The starting design is a 94-residue helical minibinder against a bacterial abortive infection protein-like C-terminal domain-containing protein.

Target sequence: MEKLKELIQQYHRWQGLKDYVEKIEYFKTFDFPSAIGNAKALIESICKTILDEQKTYEYKTNDSVNKLVTETIKTLNINLTNGVATFGSGLITASQNLGELRNRIDTSSHGQSLLTSKDNQIEELTAYFLISSVELIACFLIKYYEIEHPRKQQEKEILFTDFEDFNLYLDTEYGNANIAGLFYATSETLFLIDKIAYQTKYQEYLGSQNETN

Starting binder: DDEQDIEEGDEMLRAYVEQAEDPEEERKIRAGHEADLRLVRRFRERVRRGEGASRAFAEALREVVREANPDQREMFAFLFGGPEQFERFEELVD

Co-folded model of the target and the binder:
């Protein structure tokens, strides 16, 4: 799932999906029920994130993955691009077949006889379908959302003074910016020139603070 | 998990057909749905006969892809990551 991993790293909003992707790749060769379960959870997380941010559909706890995908596609305003109905139907087809697989593979928390656990036998073609379908759905929804809503949430006003520790970090780590022979604090310069880059650096800063082990 | 589960997919298909104002787009959507129905029905039949789900799906998919018309093969190419990955898919189908 390298395309999806690259896409998750490109957009801060989606970095929390990393654990799902790792679990899917880990289980796909020896625990297909667990791989499918994480695949379903990955797709649900993407759909719910988009639906929550756009406030277009209030999903219920018993909504199926197919329902969530459908409402997400509607929310992404797929009608903005001619021919997208074909892509939308393809995503529904992939979602339905993942559902069919999940329904026929024993994902039960109930113990199974080791003599009857045929569902743990993994065919290469079926594993390839799982990976391709999950990556197709996830990458399409994420890419389409980011293209149509590029950093819209980061256009909300943020206050420079709310990030004192981070501002100090930036000025200490990078010093002053030299613009036409004039020196400016790196923190103020980045905040004023490119707030998106400022917020990206802030997330990297938070990550480094958590990794001080 | 019989015909009623397929009806849920049919409802979503009808929504996309209503949005498809281009006859060629509608034809492709319907062709893809027909192939999907064949895949689901053959998969369910193999599982009912006692095959493990992973094998049942792989064999049903091989059969449906081998029988696919050009529009249906286009759908399968789309599902497997586009033209770049379709060559690997064909190797797995045999």
């Amino acid at each position: 799932m390298e395309k999806l991993k690259e896409l998750i790293q490109q957009y801060h909003r989606w970095q929390g999906l990393k654990d799902y992707v790792e679990k899917i790749e880990y289980f796909k060769t020896f625990d297909f029920p667990s791989a499918i379960g994480n695949a379903k959870a990955l797709i649900e997380s993407i759909c719910k994130t988009i639906l929550d941010e756009q406030k277009t559909y209030e999903y219920k706890t018993n909504d199926s993955v197919n329902k969530l995908v459908t409402e997400t596609i509607k929310t992404l305003n797929i009608n903005l691009t001619n021919g997208v109905a074909t892509f939308g139907s393809g995503l529904i087809t992939a979602s339905q077949n993942l559902g069919e697989l999940r329904n026929r593979i024993d994902t039960s928390s109930h113990g199974q006889s080791l003599l009857t656990s045929k569902d743990n036998q993994i065919e290469e073609l079926t594993a390839y379908f799982l990976i391709s379908s999950v990556e197709l759905i996830a990458c399409f929804l994420i890419k389409y959302y980011e293209i149509e809503h590029p950093r819209k949430q980061q256009e909300k006003e943020i206050l420079f003074t709310d990030f004192e520790d981070f501002n100090l970090y930036l000025d200490t780590e990078y010093g002053n910016a030299n613009i036409a022979g004039l020196f400016y604090a790196t923190s103020e310069t980045l905040f004023l020139i490119d707030k998106i880059a400022y917020q990206t650096k802030y997330q990297e800063y938070l990550g480094s603070q958590n990794e001080t082990n | 998990d019989d015909e009623q589960d397929i009806e849920e997919g049919d409802e979503m298909l009808r929504a996309y057909v209503e949005q498809a104002e281009d006859p060629e787009e509608e034809r492709k959507i319907r062709a893809g749905h027909e192939a999907d129905l064949r895949l689901v029905r053959r998969f369910r039949e193999r599982v009912r006969r006692g095959e493990g789900a992973s094998r049942a799906f792989a064999e049903a998919l091989r059969e449906v892809v081998r029988e696919a018309n050009p529009d249906q093969r286009e759908m399968f190419a789309f599902l497997f990551g586009g033209p770049e990955q379709f060559e690997r898919f064909e190797e797995l189908v045999d």

Binder helices 1 and 2 lie across the target from Thr70 to Arg104, with helix 2 following the long target helix that carries Thr93, Asn97 and Glu100. Binder helices 3 to 5 cover a largely hydrophobic patch around target Leu125, Tyr128 and Phe129. All structures and binding effects here are computed, not measured, and may be mistaken.

## Candidate 1: A53R

Per the model, A53R probably lowers affinity for the target. Binder Ala53, in helix 3, nestles against target Arg104 and Ile105. Arginine loses the Ile105 contact and puts a positive charge beside Arg104, so repulsion and bulk are both plausible causes. The starting sequence remains the working design.

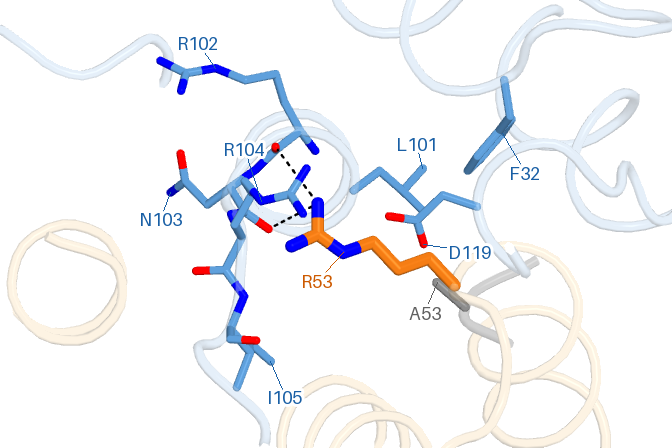
A53R near target Arg104 and Ile105, with the old side chain gray, the new one orange and target residues blue. Each close-up shows one of several predicted models, with close polar atoms joined by dashes; some don't hold up in repeat predictions, and the text doesn't count them.

## Candidate 2: D5R

As a result of D5R, predicted affinity increases. Binder Asp5, in helix 1, sits close to another acid, target Glu100. Arginine turns that into a salt bridge, lies against target Gln96 and Gly99, and adds a backbone hydrogen bond with target Asn66. These gains apparently outweigh having target Arg104 nearby. D5R enters the working design.

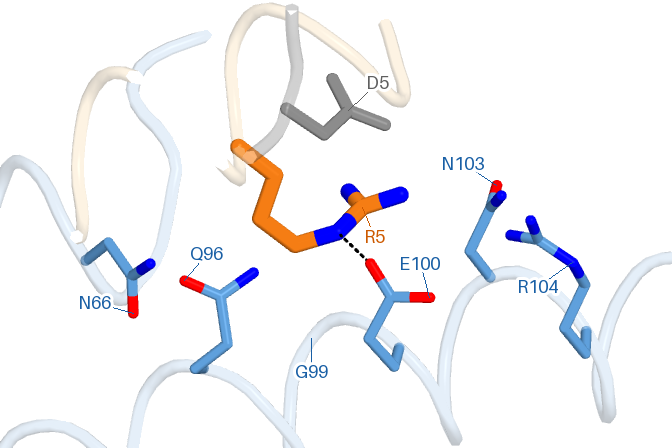
D5R with target Asn66, Gln96, Glu100 and Arg104, the old binder overlaid on the new pose.

## Candidate 3: S54G/F57K

The computed verdict on S54G/F57K is a large loss. In helix 3, binder Ser54 hydrogen-bonds with target Glu123 and Thr126, while binder Phe57 fits among target Asn97, Leu101, Thr126 and Phe129. The variant cannot be placed reliably, so its contacts are unknown. A charge in that greasy site is probably costly, and glycine may loosen the helix, but the effects cannot be separated. Neither change is kept.

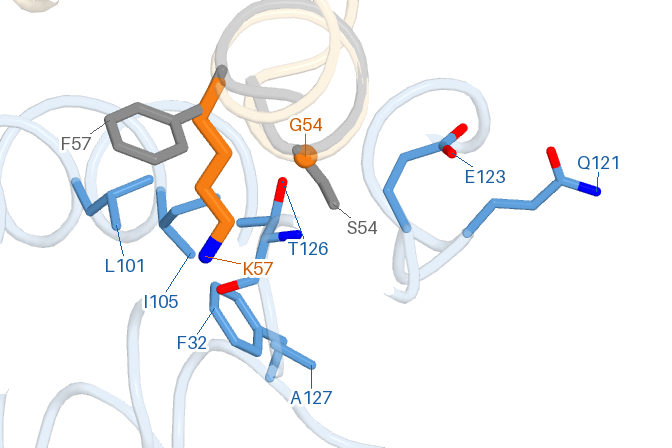
S54G/F57K overlaid on the earlier pose, near target Leu101, Glu123 and Thr126.

## Candidate 4: R44Q

Given R44Q, the variant is expected to bind about as well as the working design. Binder Arg44, in helix 2, forms a salt bridge with target Glu100 but also sits near the positive target Arg104. Glutamine hydrogen-bonds to Glu100 instead, and giving up an attraction along with a repulsion may roughly cancel. The working design keeps Arg44.

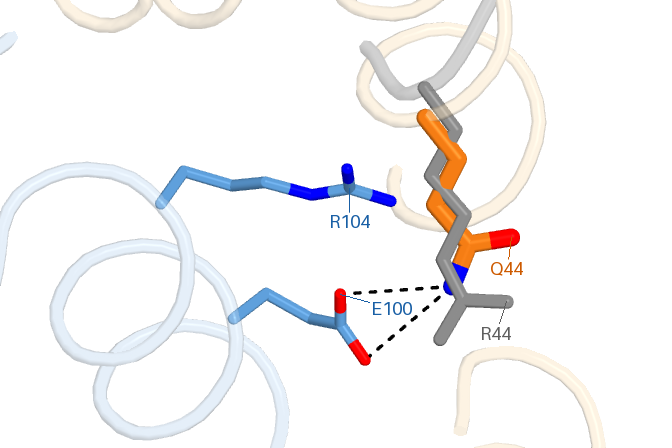
R44Q beside target Glu100 and Arg104.

## Candidate 5: D2E/F43R

With D2E/F43R included, the binder is predicted to underperform the working design by a wide margin. Binder Asp2, in helix 1, pairs with target Arg104 and hydrogen-bonds to target Asn103. Binder Phe43, in helix 2, rests on target Glu100, Leu101 and Arg104. No dependable pose emerges for the variant. Replacing a ring with a positive charge next to Arg104 looks more disruptive than lengthening an acid, though neither is tested alone. Both are dropped.

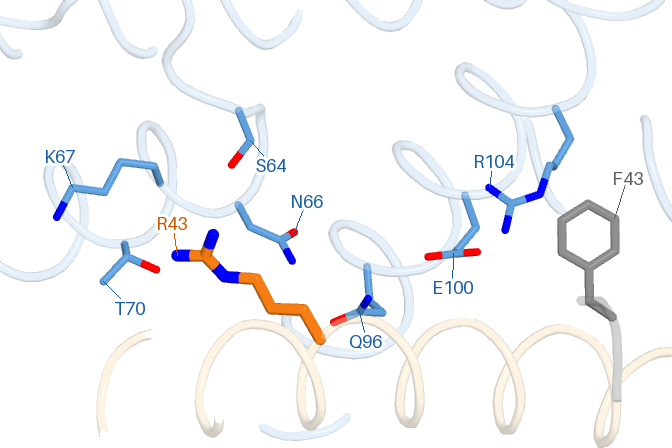
F43R superposed on the earlier pose, with target Gln96, Glu100 and Arg104.

## Candidate 6: R62F

According to the model, R62F probably lowers affinity sharply. Binder Arg62, in helix 3, leans on target Leu125, whereas phenylalanine meets target Ile122. The whole binder shifts, and its Arg5 no longer lies against target Gly99 and Glu100. The cost may come from that repositioning, which disturbs contacts well away from the change. Arg62 stays.

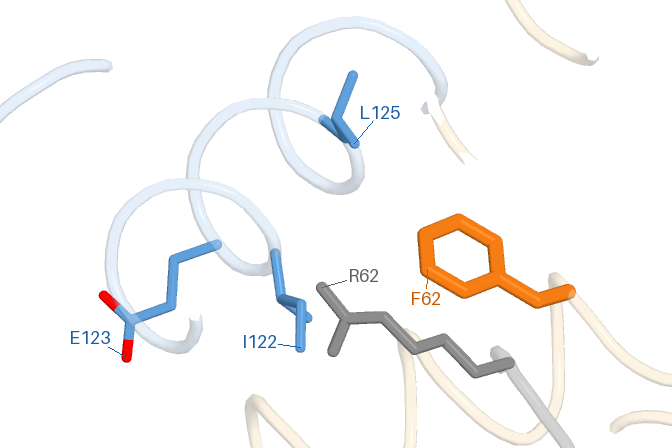
R62F with target Ile122, Glu123 and Leu125.

## Candidate 7: Y16F/F78L

As a result of Y16F/F78L, modelled affinity rises greatly. Binder Tyr16, in helix 1, sits among target Ile73, Leu80, Gly88 and Ile92. Phenylalanine keeps those neighbors and adds target Leu91, plausibly because such a nonpolar site suits a ring without a hydroxyl. Nearby, binder Glu11 gains a salt bridge with target Lys67.

In helix 4, binder Phe78 touches target Phe87 and Leu136, while leucine touches target Thr86 and Phe87. Either change could be behind the gain, and both join the working design.

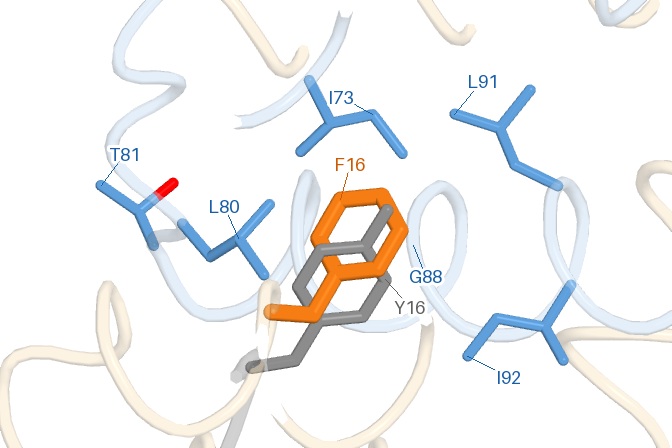
Y16F among target Ile73, Leu80, Gly88, Leu91 and Ile92.

## Candidate 8: L39Q

For L39Q, the predicted verdict is a heavy loss. Binder Leu39, in helix 2, contacts only target Asn97, yet the glutamine variant has no trustworthy placement. That contact hardly explains so large an effect. Perhaps the leucine also helps hold the binder's own helices together. It is retained.

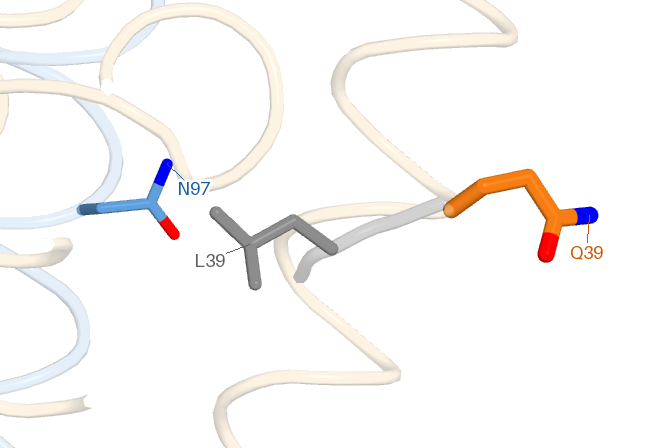
L39Q laid over the earlier pose, next to target Asn97.

## Candidate 9: L78F/F89Y

Given L78F/F89Y, binding is expected to fall short of the working design. Restoring phenylalanine at binder position 78 leaves its partners, target Thr86 and Phe87, unchanged. In helix 5, binder Phe89 currently lies against target Phe87 and Phe140, whereas tyrosine sits on target Leu125. The hydroxyl may disfavor the aromatic site, but the larger residue at 78 could also matter. Neither is adopted.

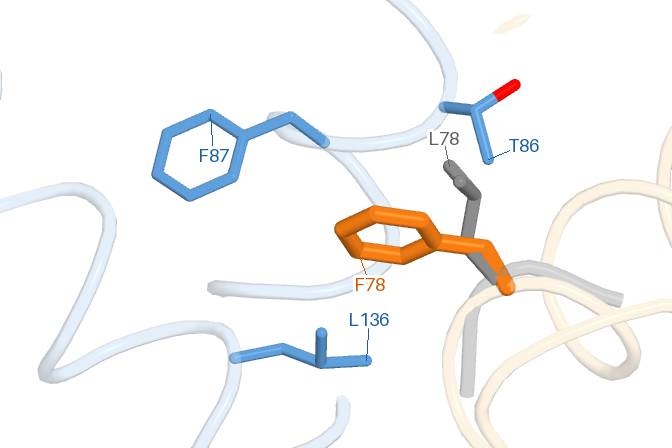
L78F with target Thr86, Phe87 and Leu136.

## Candidate 10: D36Y/Q85N

As long as it carries D36Y/Q85N, the binder is predicted to bind far more weakly than the working design. Binder Asp36, in helix 2, rests against target Thr93 and Gln96 and hydrogen-bonds to target Asn97. Tyrosine keeps those neighbors but loses the hydrogen bond, suggesting that a compact polar group fits better. In helix 5, binder Gln85 only grazes target Phe87, and asparagine finds no consistent partner. Position 36 is therefore the likelier cause, though unproven. Both changes are discarded.

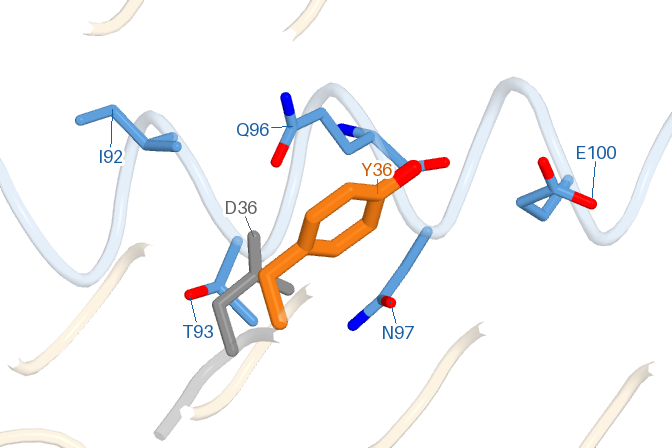
D36Y against target Thr93, Gln96 and Asn97.

## Candidate 11: M12T

Per the model, M12T probably weakens binding substantially. Binder Met12, in helix 1, reaches target Asn66, Val69, Ile73, Ile92 and Ser95. Threonine keeps only Ile92 from that set and adds a hydrogen bond to target Thr70. The short polar side chain seems unable to fill the space that flexible methionine occupies. Met12 stays.

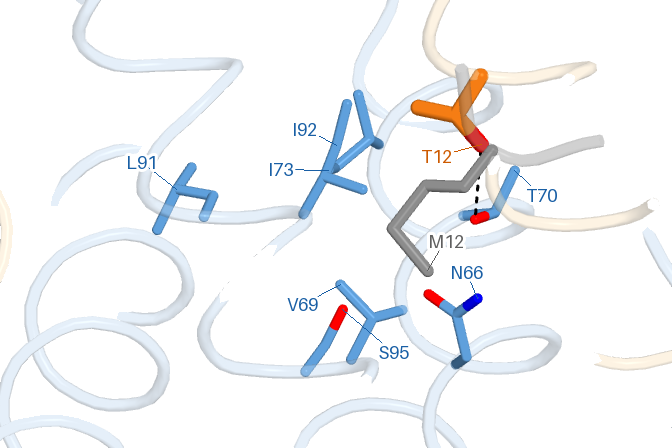
M12T among target Asn66, Val69, Thr70, Ile73 and Ile92.

## Candidate 12: G32P/R44E

With G32P/R44E, computed affinity drops steeply. Binder Gly32 just brushes target Ser89 and Thr93. Proline makes closer contact there, but it lacks a backbone NH and may distort helix 2. Binder Glu44 reverses the arginine's charge relationships, pairing with target Arg104 while facing the like-charged target Glu100. Since glutamine is tolerated at 44, proline is a reasonable suspect, although charge reversal is a harsher test. Neither goes forward.

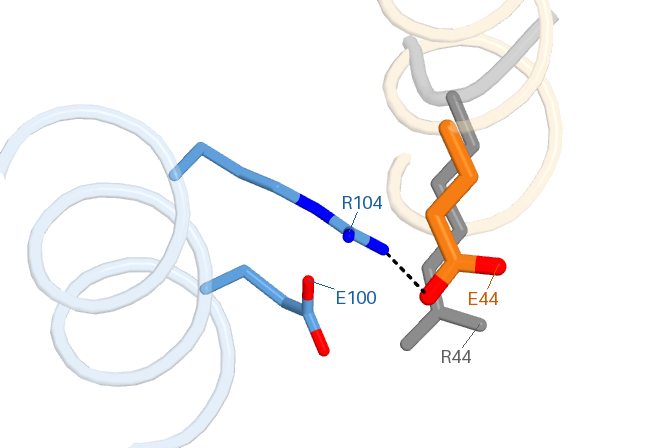
R44E beside target Glu100 and Arg104.

## Candidate 13: E8T/L79I

The modelled verdict on E8T/L79I is a loss. Binder Glu8, in helix 1, hydrogen-bonds to target Ser64 and touches target Asn66, and threonine keeps only the latter contact. In helix 4, binder Leu79 contacts target Thr93 and Leu136 and has a backbone hydrogen bond with target Ser132. Isoleucine retains Thr93 but trades the others for target Gly90 and Phe129. Lost hydrogen bonds could be responsible, as could putting beta-branched residues into helices. The working design is unchanged.

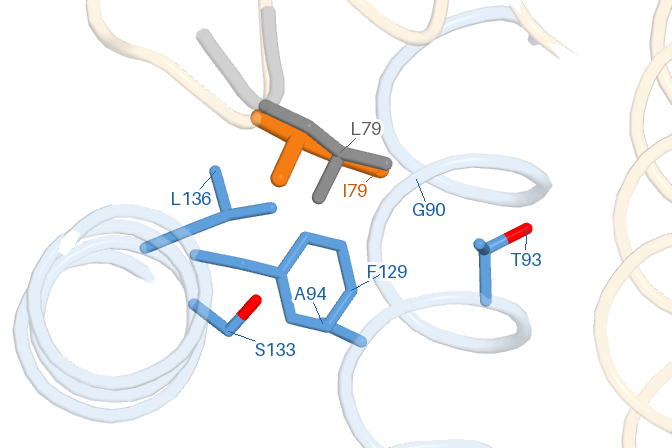
L79I with target Gly90, Thr93, Phe129 and Leu136.

## Candidate 14: L78K/E91R

Given L78K/E91R, the variant is expected to surpass the working design in binding. Like leucine, binder Lys78 lies along target Thr86 and Phe87, but it also hydrogen-bonds to Thr86 and to the backbone of target Gly83. A hydrocarbon stem with a polar tip may suit this mixed surface. Binder position 91, in helix 5, makes no lasting target contact as either residue, though an indirect contribution is possible. Both changes are kept.

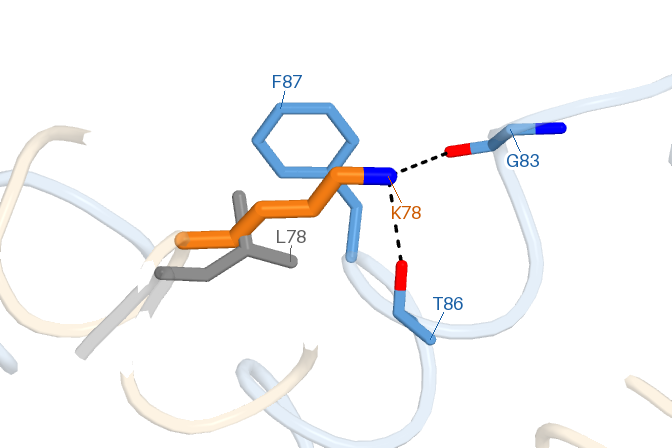
L78K with target Gly83, Thr86 and Phe87.

## Candidate 15: A20G/F43P

With A20G/F43P in place, predicted binding falls far below that of the working design. Binder Ala20, in a loop, touches target Leu80, and binder Phe43 covers target Glu100, Leu101 and Arg104. The variant's position is too uncertain to read contacts from. Glycine removes a methyl group, while proline removes the aromatic ring and probably strains helix 2, so either may contribute. Both are dropped.

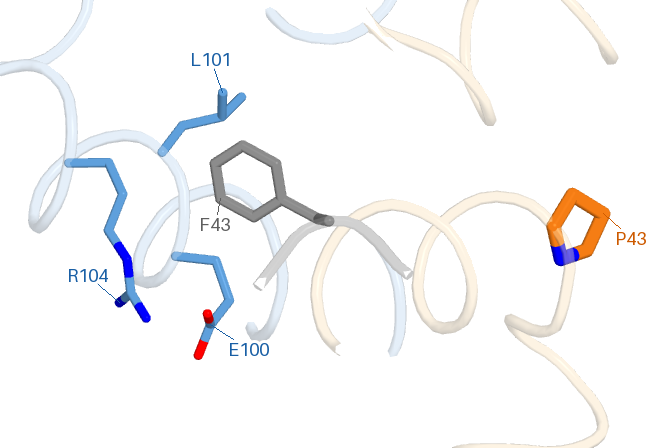
F43P overlaid on the earlier pose, with target Glu100, Leu101 and Arg104.

## The resulting design

The best design overall is candidate 14, which differs from the start by D5R/Y16F/F78K/E91R. It is predicted to bind far better than the starting design, and its interface is modelled with confidence.

Final binder: DDEQRIEEGDEMLRAFVEQAEDPEEERKIRAGHEADLRLVRRFRERVRRGEGASRAFAEALREVVREANPDQREMFAKLFGGPEQFERFERLVD

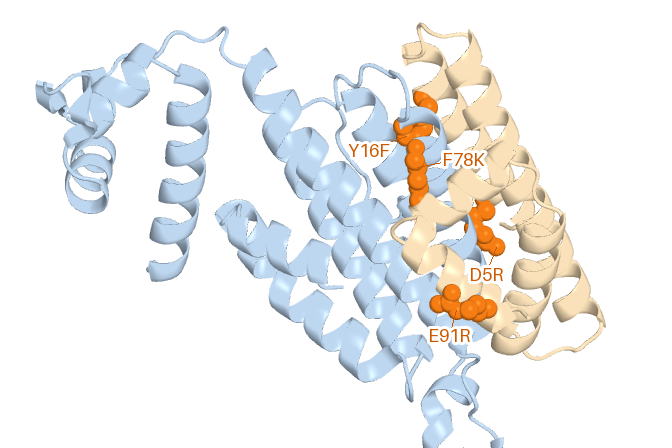
The final complex, with the target pale blue, the binder pale orange and the side chains of D5R/Y16F/F78K/E91R as orange spheres.

## What this target wants

The predictions favor substantial nonpolar side chains at binder positions 12 and 16, against target Ile73 and Ile92. Methionine does much better than threonine at 12, while the case for phenylalanine at 16 comes from a paired change. They also favor keeping binder Leu39 and, again on paired evidence, the rings of Phe43 and Phe57 around target Leu101. Binder Leu79, Phe80 and Phe89 help cover the patch at target Leu125, Tyr128 and Phe129.

Charge preferences are local. Near target Glu100, arginine is favored over aspartate at binder position 5, and position 44 accepts arginine or glutamine. Beside target Arg104, binder position 53 does better with alanine than arginine. Paired changes further suggest keeping hydrogen-bonding side chains at binder Glu8, Asp36 and Ser54, and a long one with a polar tip at 78.

The predictions argue against polar replacements at binder positions 12 and 39 and against phenylalanine in place of Arg62. With less certainty about the individual change, they also disfavor charges at 43 and 57, a bulky ring at 36, and proline within helix 2.